Binder design against Fffdb596-a682-419e-947d-cf7e28dbb15f

The target was Fffdb596-a682-419e-947d-cf7e28dbb15f, from Chaetomiaceae: MSRRNVLDFADQFVPFVPVAVQAHHLVNHLLQSGCDWGRLYGEALRGWFLANHGSDEERWFDAIISELKWRG

The starting antibody Fv, with its heavy chain (HC) and light chain (LC) each numbered sequentially, was: VH: QVKLVESGGGVVQPGRSLRLSCEASGFTVSRYNIHWVRQAPGKGLEWVAVILASENQKYYADSVKGRFTISRDNSKNTVFMQMDSLRAEDTAVYYCHRYEVDAGQLIAYWGQGTLVTVSS VL: DIQMTQSPSTLSASVGDRVTITCRASQSIGTALAWYQQKAGKAPKLLIYKASTLASGVPSRFSGSGSETDFTLTISSLQPDDVATYYCQQGYSYPYTFGQGTKVEIK

In silico complex, binder last:
């Protein structure tokens, strides 16, 4: 049995808002709520890896990863 | 510089134990998933185990389940693999490795490997 | 567990030849497939990920294709530096299994 990831594309992505802006706000919210950086990175990397190249899902997870790496 | 260095390999008899170390530098080991992959002499690559970043989740190949235990000591920036009840078929070079995404590109980092020989 | 079957086990070709290696998954893995090159005595080197995306620094004569269960690594013009063993690996679900490997040699 698996639980849903807090980064799940179907649950979190909002069309017509820039992906980078959404990723920034989501990552800030989750880290401030106490989510572990490494958990978020690992889940985002998995989502990125499973997404088809060039898809909206790939861009979503890439934006999450970029935001996590920016924060350090 | 991201670097992974395996150690702890050696020659042991069947049924004995060894503990392998994967010492990380250039990154915080608790932030990334760390994998072990092994390669028997003259044979192919075999995925062995992973310890996930945070929450200490672990997965193992069926061939080692119940005998090998992966763990992490954050104060030493090191991942360990305790190998119990060793068998001849566990003879291999053991690599630790991790993945990273940088500028939209997947990067794989590997250590140099450590040799484990299980023989009478 | 997902079984990965590579073909052929050994391949011998001349410099300049087009070389094709196949990898078949026992169930669909989407595009969650990587190709590695390994030279004797060295750690593996990532060549291709997501079935068809070339890793940084890898020569453009390497390419990957396929999805679901059937995947191909192609070397468009074999060079002496390409003598190695090649492995596919699925990254869809744990355990992240490898193919058996394909040893590529120069005639």
């Amino acid at each position: 049995m698996s639980r849903r990831n807090v980064l799940d594309f179907a649950d979190q992505f909002v069309p017509f808002v820039p992906v980078a802006v959404q990723a920034h706000h989501l990552v800030n919210h989750l880290l401030q709520s106490g989510c572990d950086w490494g958990r978020l990175y690992g889940e985002a990397l998995r989502g990125w890896f499973l997404a088809n190249h060039g898809s909206d899902e790939e861009r979503w997870f890439d934006a999450i990863i970029s935001e996590l790496k920016w924060r350090g | 510089q991201v670097k992974l260095v395996e150690s702890g390999g050696g020659v042991v008899q069947p049924g004995r134990s060894l503990r392998l170390s994967c010492e990380a530098s250039g990154f915080t080991v608790s932030r990334y998933n760390i994998h072990w992959v092994r390669q028997a002499p003259g044979k192919g690559l075999e995925w062995v185990a992973v310890i996930l970043a945070s929450e200490n989740q672990k997965y193992y190949a069926d061939s080692v389940k119940g005998r090998f235990t992966i763990s992490r000591d954050n104060s030493k920036n090191t991942v360990f693999m305790q190998m119990d009840s060793l068998r001849a078929e566990d003879t291999a070079v053991y690599y630790c490795h991790r993945y990273e995404v940088d500028a939209g590109q997947l990067i794989a980092y590997w250590g140099q490997g450590t040799l484990v020989t299980v023989s009478s | 567990d997902i079984q990965m079957t590579q073909s052929p086990s050994t391949l011998s070709a001349s410099v300049g030849d087009r070389v094709t290696i196949t990898c078949r998954a026992s169930q669909s893995i989407g595009t969650a497939l990587a190709w590695y090159q390994q030279k004797a005595g060295k750690a593996p080197k990532l060549l291709i990920y997501k079935a068809s995306t070339l890793a940084s620094g890898v020569p453009s004569r390497f390419s990957g294709s396929g999805s679901e269960t059937d995947f191909t690594l192609t070397i468009s013009s074999l060079q002496p530096d390409d003598v190695a063993t090649y492995y596919c690996q699925q990254g869809y679900s744990y355990p992240y299994t490898f193919g058996q490997g394909t040893k590529v040699e120069i005639k």

Every structure and outcome here was a computed prediction, not a laboratory measurement.

1. The first candidate combined HC Tyr32→Phe, HC Asp102→Tyr and LC Tyr49→Phe, and gave a large predicted loss. HC Phe32 kept the tyrosine's contact with target Tyr41 but not with Trp37, while LC Phe49 still lay against target Trp48. HC Asp102, in CDR-H3, had formed a salt bridge with target Lys69, which a neutral tyrosine could not replace. The binder also shifted, losing hydrogen bonds to target Tyr41 and Arg46 and a contact with Phe49.

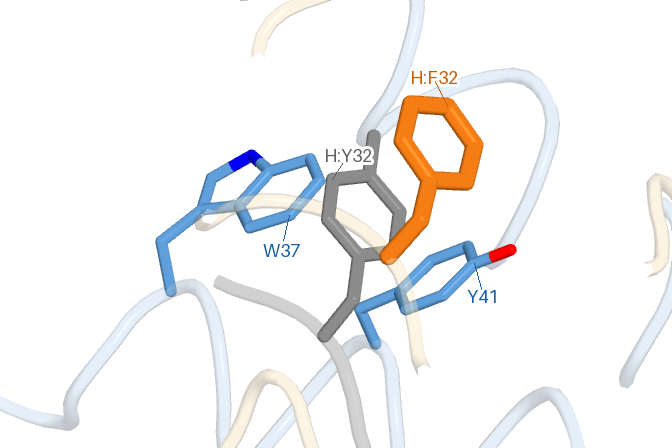
HC Tyr32→Phe is shown with the old side chain in gray, the new one in orange, and target Trp37 and Tyr41 in blue. These views use one predicted model apiece and draw its polar contacts as dashes; the text counts only contacts that most of the models share.

2. HC Arg31→Asn with LC Tyr49→Asn brought a large predicted loss. The CDR-H1 arginine had rested against target Trp37 and hydrogen-bonded to the backbone of target Gly72, and the framework tyrosine had met target Trp48. Asparagine was perhaps too short and polar for either role, though the candidate could not be placed reliably on the target.

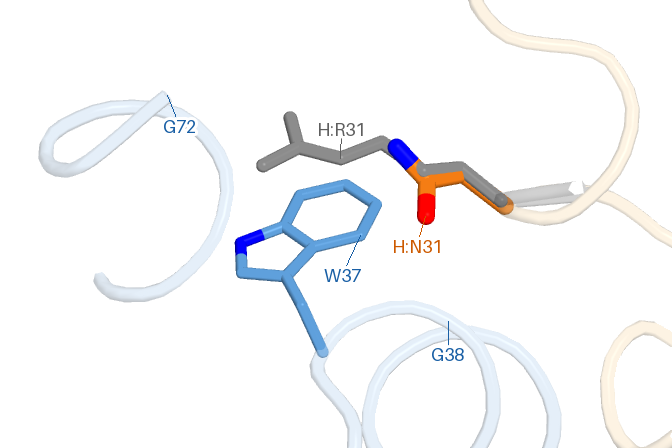
HC Arg31→Asn beside target Trp37, Gly38 and Gly72.

3. Next came LC Ala32→Met, LC Tyr49→Leu and LC Gly91→Thr, and the predicted loss was large. In the parent sequence, LC Ala32 had contacted target Phe49, LC Tyr49 had contacted target Trp48, and LC Gly91 had only grazed the target. Removing a ring while enlarging two side chains may have spoiled the fit around this aromatic patch, but the new arrangement was uncertain.

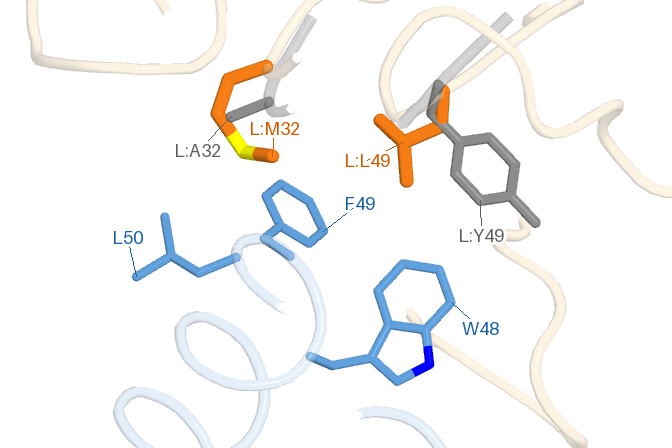
LC Ala32→Met and LC Tyr49→Leu with target Trp48, Phe49 and Leu50.

4. HC Tyr32→Leu, HC Glu55→Gln and LC Tyr49→Lys together produced a steep predicted loss. They removed the rings that had met target Trp37, Tyr41 and Trp48, along with the CDR-H2 charge that had paired with target Arg3. Any of these could have mattered, and no dependable model of the complex emerged.

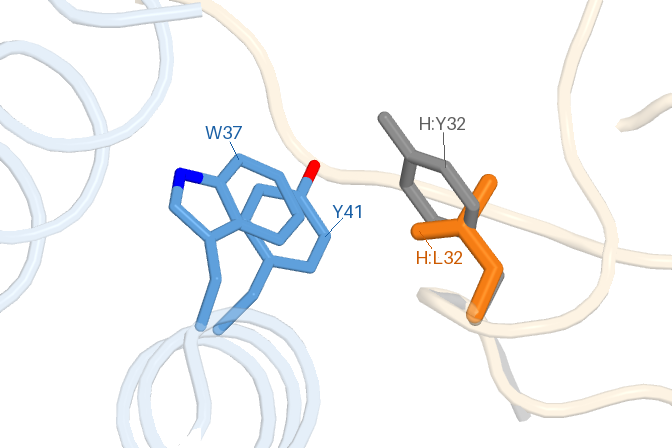
HC Tyr32→Leu, overlaid on the earlier pose, with target Trp37 and Tyr41.

5. With HC Ser54→Tyr, HC Gly104→Ser and LC Ala32→Met, the result was a large predicted loss. HC Ser54 had sat against target Arg39, HC Gly104 had brushed target Trp48 and Asp62, and LC Ala32 had met target Phe49. All three residues grew, so crowding was plausible, but the pose was too uncertain to confirm it.

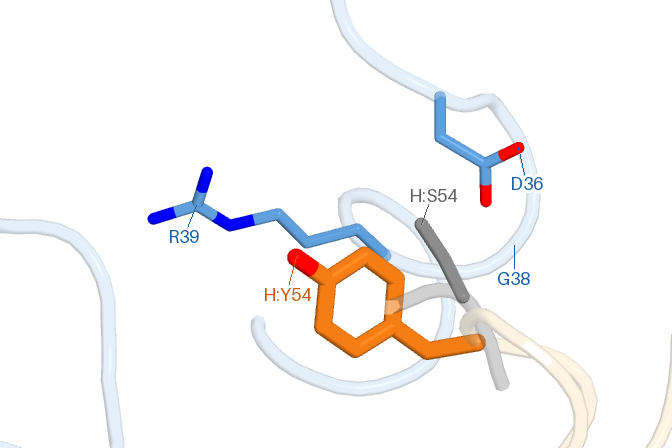
HC Ser54→Tyr near target Asp36, Gly38 and Arg39.

6. Pairing HC Glu55→Gln with LC Ala32→Lys led to a large predicted loss. The lysine kept alanine's contact with target Phe49 and added packing and a backbone hydrogen bond at target Leu50. CDR-H3 also gained contacts with target Lys69 and Asp62. The neutral glutamine, however, lost the salt bridge to target Arg3 and found no lasting partner. That bridge may have outweighed the additions, or the lysine's charge may have been costly beside hydrophobic residues.

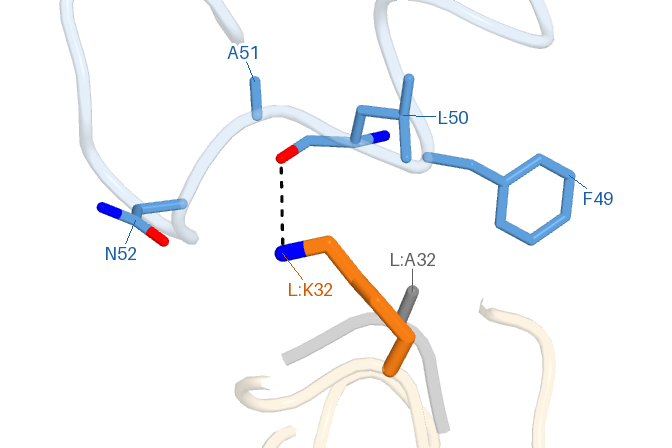
LC Ala32→Lys with target Phe49, Leu50, Ala51 and Asn52.

7. The candidate carrying HC Glu55→Tyr, LC Ala32→Trp and LC Lys50→Asn showed a heavy predicted loss. LC Lys50, in CDR-L2, had lain against target Trp48 and Phe49, hydrogen-bonded to the target backbone at Trp48 and Ala51, and formed a salt bridge with target Glu58. Asparagine lacked both its reach and its charge. The other edits removed the acid facing target Arg3 and added bulk beside target Phe49. Without a trustworthy pose, the cause stayed open.

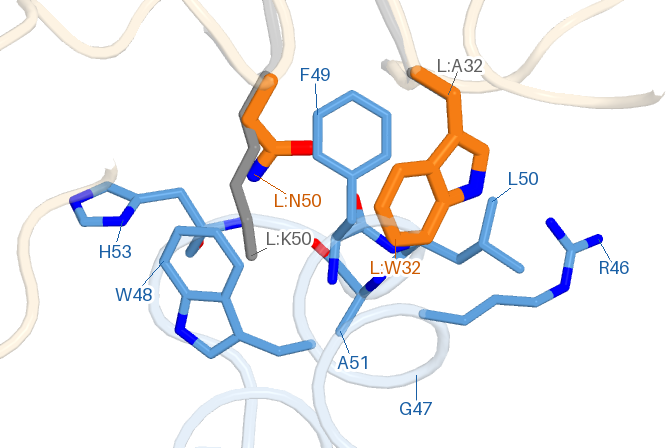
LC Lys50→Asn and LC Ala32→Trp, overlaid on the earlier pose, with target Trp48, Phe49, Leu50 and Ala51.

8. LC Thr31→Asn and LC Gly91→Ser amounted to a large predicted loss. The old residues had made only glancing contacts, LC Thr31 with target Ala51 and Asn52, and LC Gly91 with target Arg46, Phe49 and Leu50. The candidate had no well-defined position on the target, and those faint contacts did not explain why.

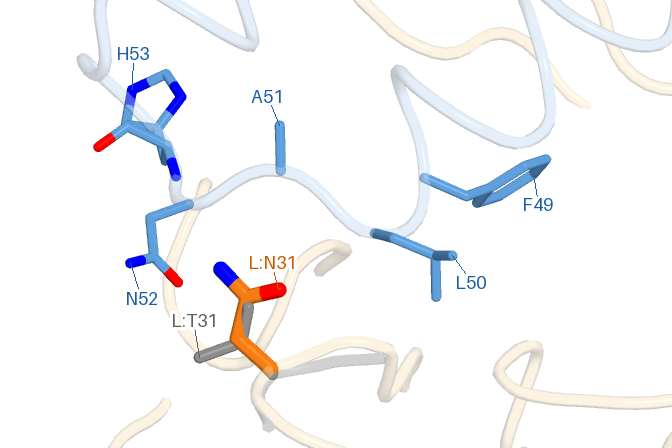
LC Thr31→Asn beside target Ala51, Asn52 and His53.

9. HC Ala53→Gly with HC Gly104→Asn brought a predicted gain, and this candidate became the parent sequence. HC Gly53 gave up alanine's contact with target Gly38. Where HC Gly104 had only skimmed the surface, asparagine hydrogen-bonded to target Trp48 and Glu58, packed against Glu58 and Asp62, and made a backbone hydrogen bond with Asp62. An amide can both donate and accept hydrogen bonds, which probably suited this patch, though neither edit was tested alone. Elsewhere, LC Lys50 reached target His53 and LC Tyr92 reached target Leu50.

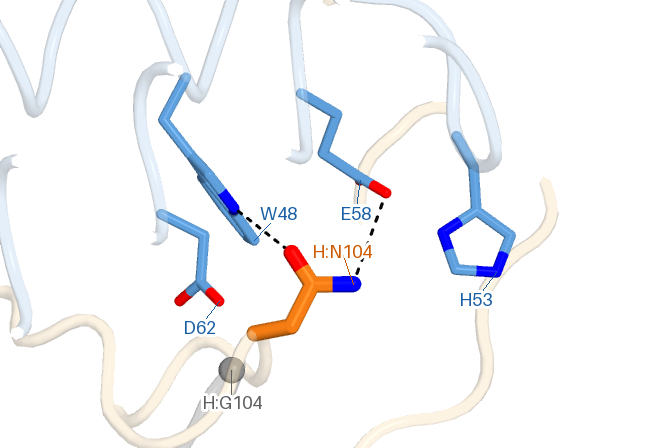
HC Gly104→Asn with target Trp48, His53, Glu58 and Asp62.

10. For HC Tyr32→Asn plus LC Lys50→Val, the predicted loss against the new parent sequence was large. The first edit removed the ring that had met target Trp37 and Tyr41. The second left a side chain unable to hydrogen-bond to the target backbone or pair with target Glu58. Either could have been responsible, and the new contacts could not be established.

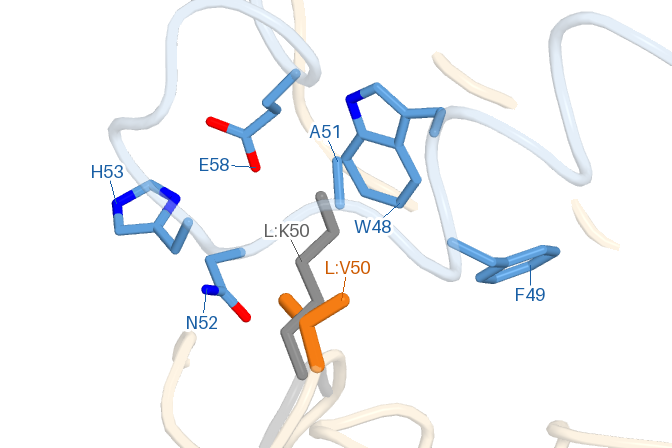
LC Lys50→Val, overlaid on the earlier pose, with target Trp48, Ala51 and Glu58.

11. The adjacent edits LC Tyr49→Ile and LC Lys50→Tyr gave a large predicted loss. Both original residues had pressed against target Trp48, with the lysine also bridging to target Glu58. Moving the ring along by one position apparently could not stand in for that pairing of aromatic surface and positive charge, although the binding geometry remained unclear.

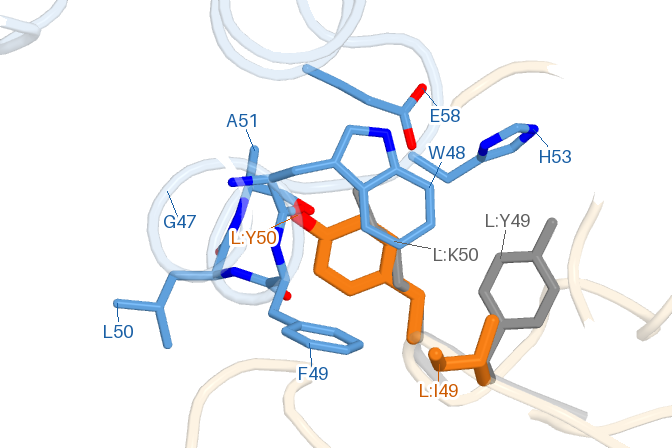
LC Lys50→Tyr and LC Tyr49→Ile, overlaid on the earlier pose, with target Trp48, Phe49 and Glu58.

12. HC Ser54→Asp, LC Ala32→Thr and LC Thr53→Arg together produced a predicted gain, and all three were carried forward. In the parent sequence, HC Ser54 had hydrogen-bonded to target Asp36. The aspartate instead lay against target Arg39, a plausible charge match, though no salt bridge appeared. LC Thr32 packed against target Phe49 and Leu50, which alanine by then had only grazed. LC Arg53 turned a marginal contact with target His53 into packing and a hydrogen bond, presumably through its longer reach. The credit could not be divided among them.

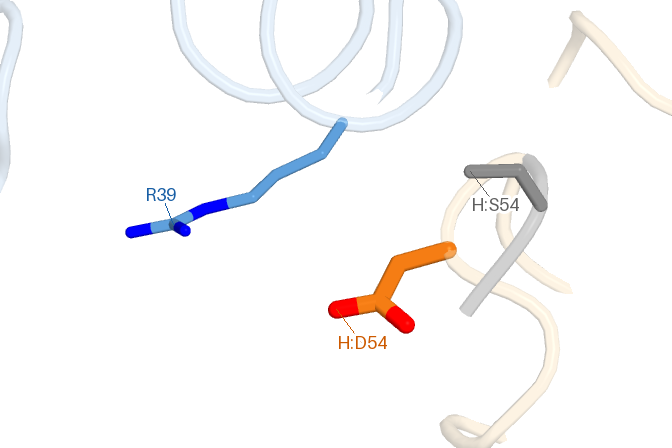
HC Ser54→Asp beside target Arg39, with the earlier binder overlaid on the new pose.

13. Combining HC Val101→Ala with LC Lys50→Phe caused a steep predicted loss. The CDR-H3 valine had nestled among target Leu45, Trp48 and Ile65, with its backbone hydrogen-bonded to target Lys69. Alanine would probably have underfilled that hydrophobic site, while phenylalanine offered none of the polar bonds of LC Lys50. No reliable pose was available to check either idea.

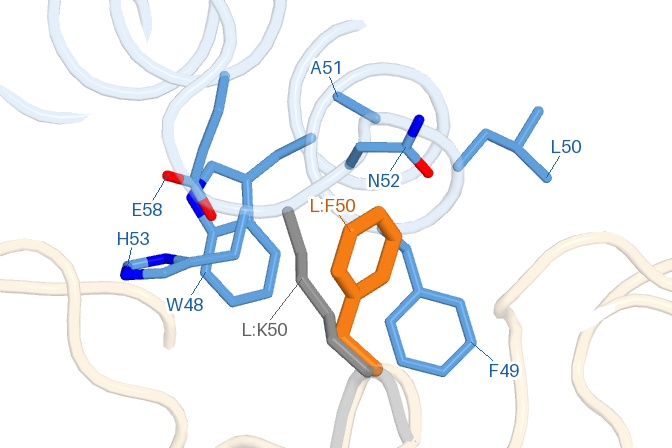
LC Lys50→Phe, overlaid on the earlier pose, with target Trp48, His53 and Glu58.

14. Then came HC Asp54→His, HC Arg98→Lys and HC Leu106→Glu, with a large predicted loss. HC Asp54 had contacted target Arg39, and HC Arg98 had scarcely reached target Tyr41. HC Leu106 had covered target Trp48 and Phe49, where burying a carboxylate would likely be costly. That remained an inference, since the edits came together and the binder's placement was uncertain.

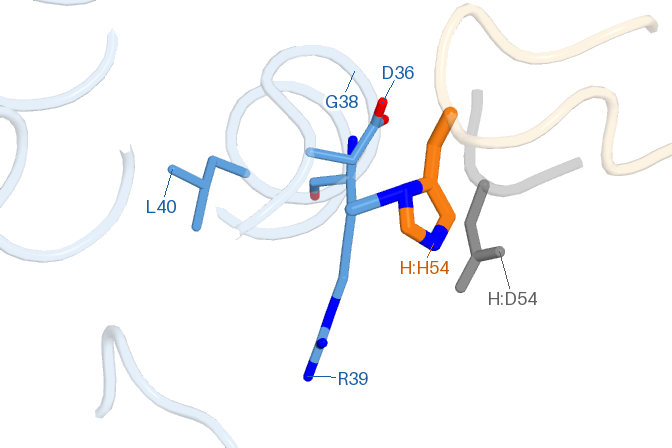
HC Asp54→His near target Asp36, Gly38, Arg39 and Leu40.

15. HC Ala103→Gly and LC Lys50→Arg resulted in a large predicted loss. HC Ala103 had only brushed target Asp62. Arginine preserved the charge of LC Lys50, but its broad, flat tip may not have fitted between the target backbone and target Glu58. Glycine might also have loosened CDR-H3, and the modelled complex was too doubtful to decide.

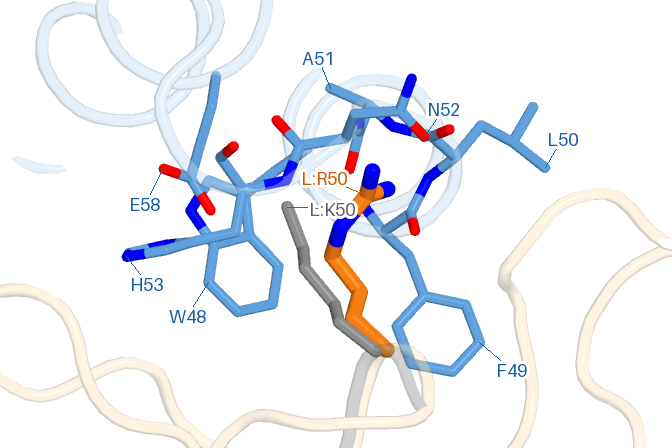
LC Lys50→Arg, overlaid on the earlier pose, with target Trp48, Ala51 and Glu58.

16. With HC Glu100→Gln and LC Thr31→Phe, the predicted loss was large. HC Glu100 had formed a salt bridge with target Lys69, whereas glutamine hardly reached that residue or target Tyr41. LC Phe31 replaced threonine's hydrogen bond to target Asn52 with simple packing, and HC Arg31 gained packing against target Gly72. The added contact apparently did not repay the missing polar interactions.

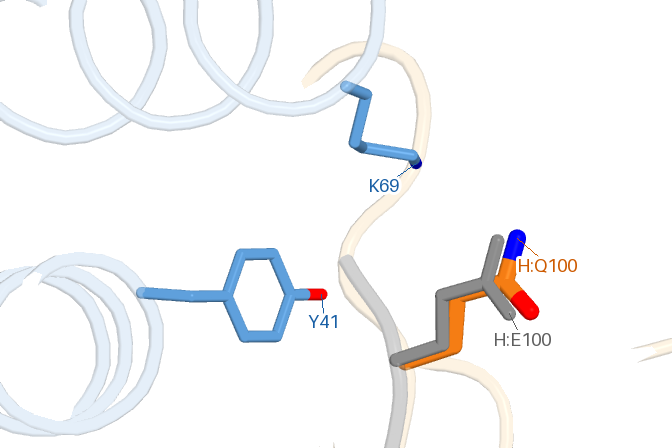
HC Glu100→Gln with target Tyr41 and Lys69.

17. Pairing HC Ala103→Asn with LC Gly91→Leu led to a predicted gain and a new parent sequence. HC Asn103, like alanine, stayed at the fringe of target Asp62. In CDR-L3, leucine packed against target Phe49, which glycine had only skirted, while LC Thr32 lost its contact with that ring. Better hydrophobic cover of the ring seemed the likelier explanation, although the leucine was never tested alone.

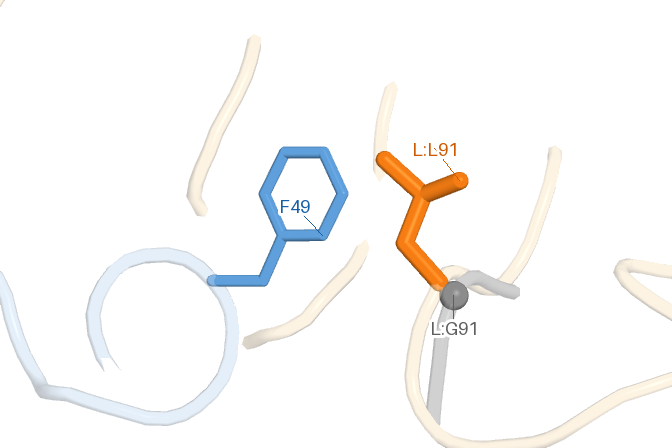
LC Gly91→Leu beside target Phe49.

18. The candidate carrying LC Thr32→Ser and LC Lys50→Glu showed a large predicted loss. Serine removed a methyl group from the residue touching target Leu50. Glutamate reversed the charge facing target Glu58 and could not donate lysine's hydrogen bonds to the target backbone. Repulsion was a reasonable guess, but no credible pose emerged, and the parent sequence stood.

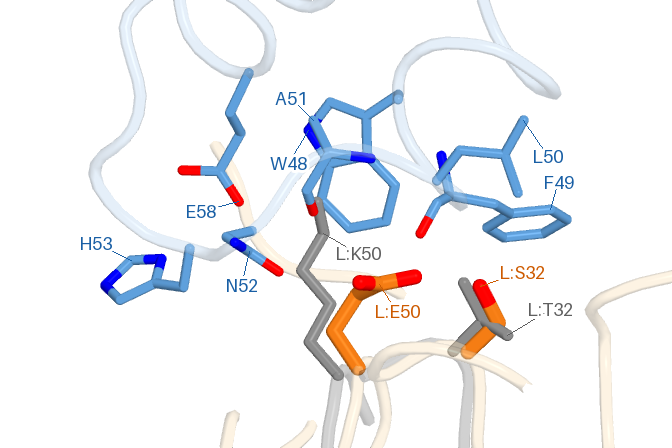
LC Lys50→Glu and LC Thr32→Ser, overlaid on the earlier pose, with target Trp48, Leu50 and Glu58.

The best design overall was candidate 17, a large predicted gain over the start with a confidently modelled interface. It carried HC Ala53→Gly, Ser54→Asp, Ala103→Asn and Gly104→Asn, together with LC Ala32→Thr, Thr53→Arg and Gly91→Leu.

Its sequence was: VH: QVKLVESGGGVVQPGRSLRLSCEASGFTVSRYNIHWVRQAPGKGLEWVAVILGDENQKYYADSVKGRFTISRDNSKNTVFMQMDSLRAEDTAVYYCHRYEVDNNQLIAYWGQGTLVTVSS VL: DIQMTQSPSTLSASVGDRVTITCRASQSIGTTLAWYQQKAGKAPKLLIYKASRLASGVPSRFSGSGSETDFTLTISSLQPDDVATYYCQQLYSYPYTFGQGTKVEIK

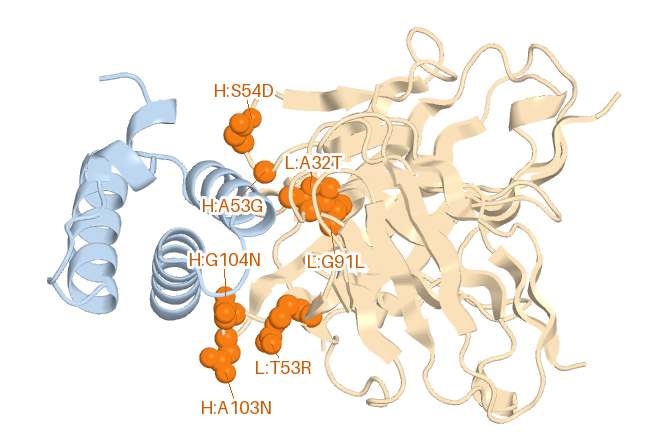
The whole final complex is shown with the target in pale blue, the binder in pale orange, and side chains that differ from the start as orange spheres.

The predictions favored a binder that covered the hydrophobic faces of the target's helices. That meant tyrosines at HC 32, against target Trp37 and Tyr41, and at LC 49, against target Trp48. It also meant aliphatic side chains: HC Val101 among target Leu45, Trp48 and Ile65, HC Leu106 over target Trp48 and Phe49, and LC Leu91 on target Phe49. A compact threonine at LC 32 met target Leu50.

Around that core, they favored matched charges and hydrogen bonds. HC Glu100 and Asp102 paired with target Lys69, HC Glu55 with target Arg3, and HC Asp54 lay beside target Arg39. LC Lys50 engaged both target Glu58 and the target backbone. HC Asn104 bonded to target Trp48, Glu58 and Asp62, while HC Arg31, LC Thr31 and LC Arg53 reached target Gly72, Asn52 and His53, respectively.

The predictions went against candidates that removed those salt bridges, replaced either tyrosine, or put a ring at HC 54, a bulky residue at LC 32 or an acid at HC 106. Every replacement of LC Lys50, even arginine, accompanied a large predicted loss. Because edits always came in groups, these preferences remained inferences, but each predicted gain kept the core and its salt bridges while extending small residues that had previously only just reached the target.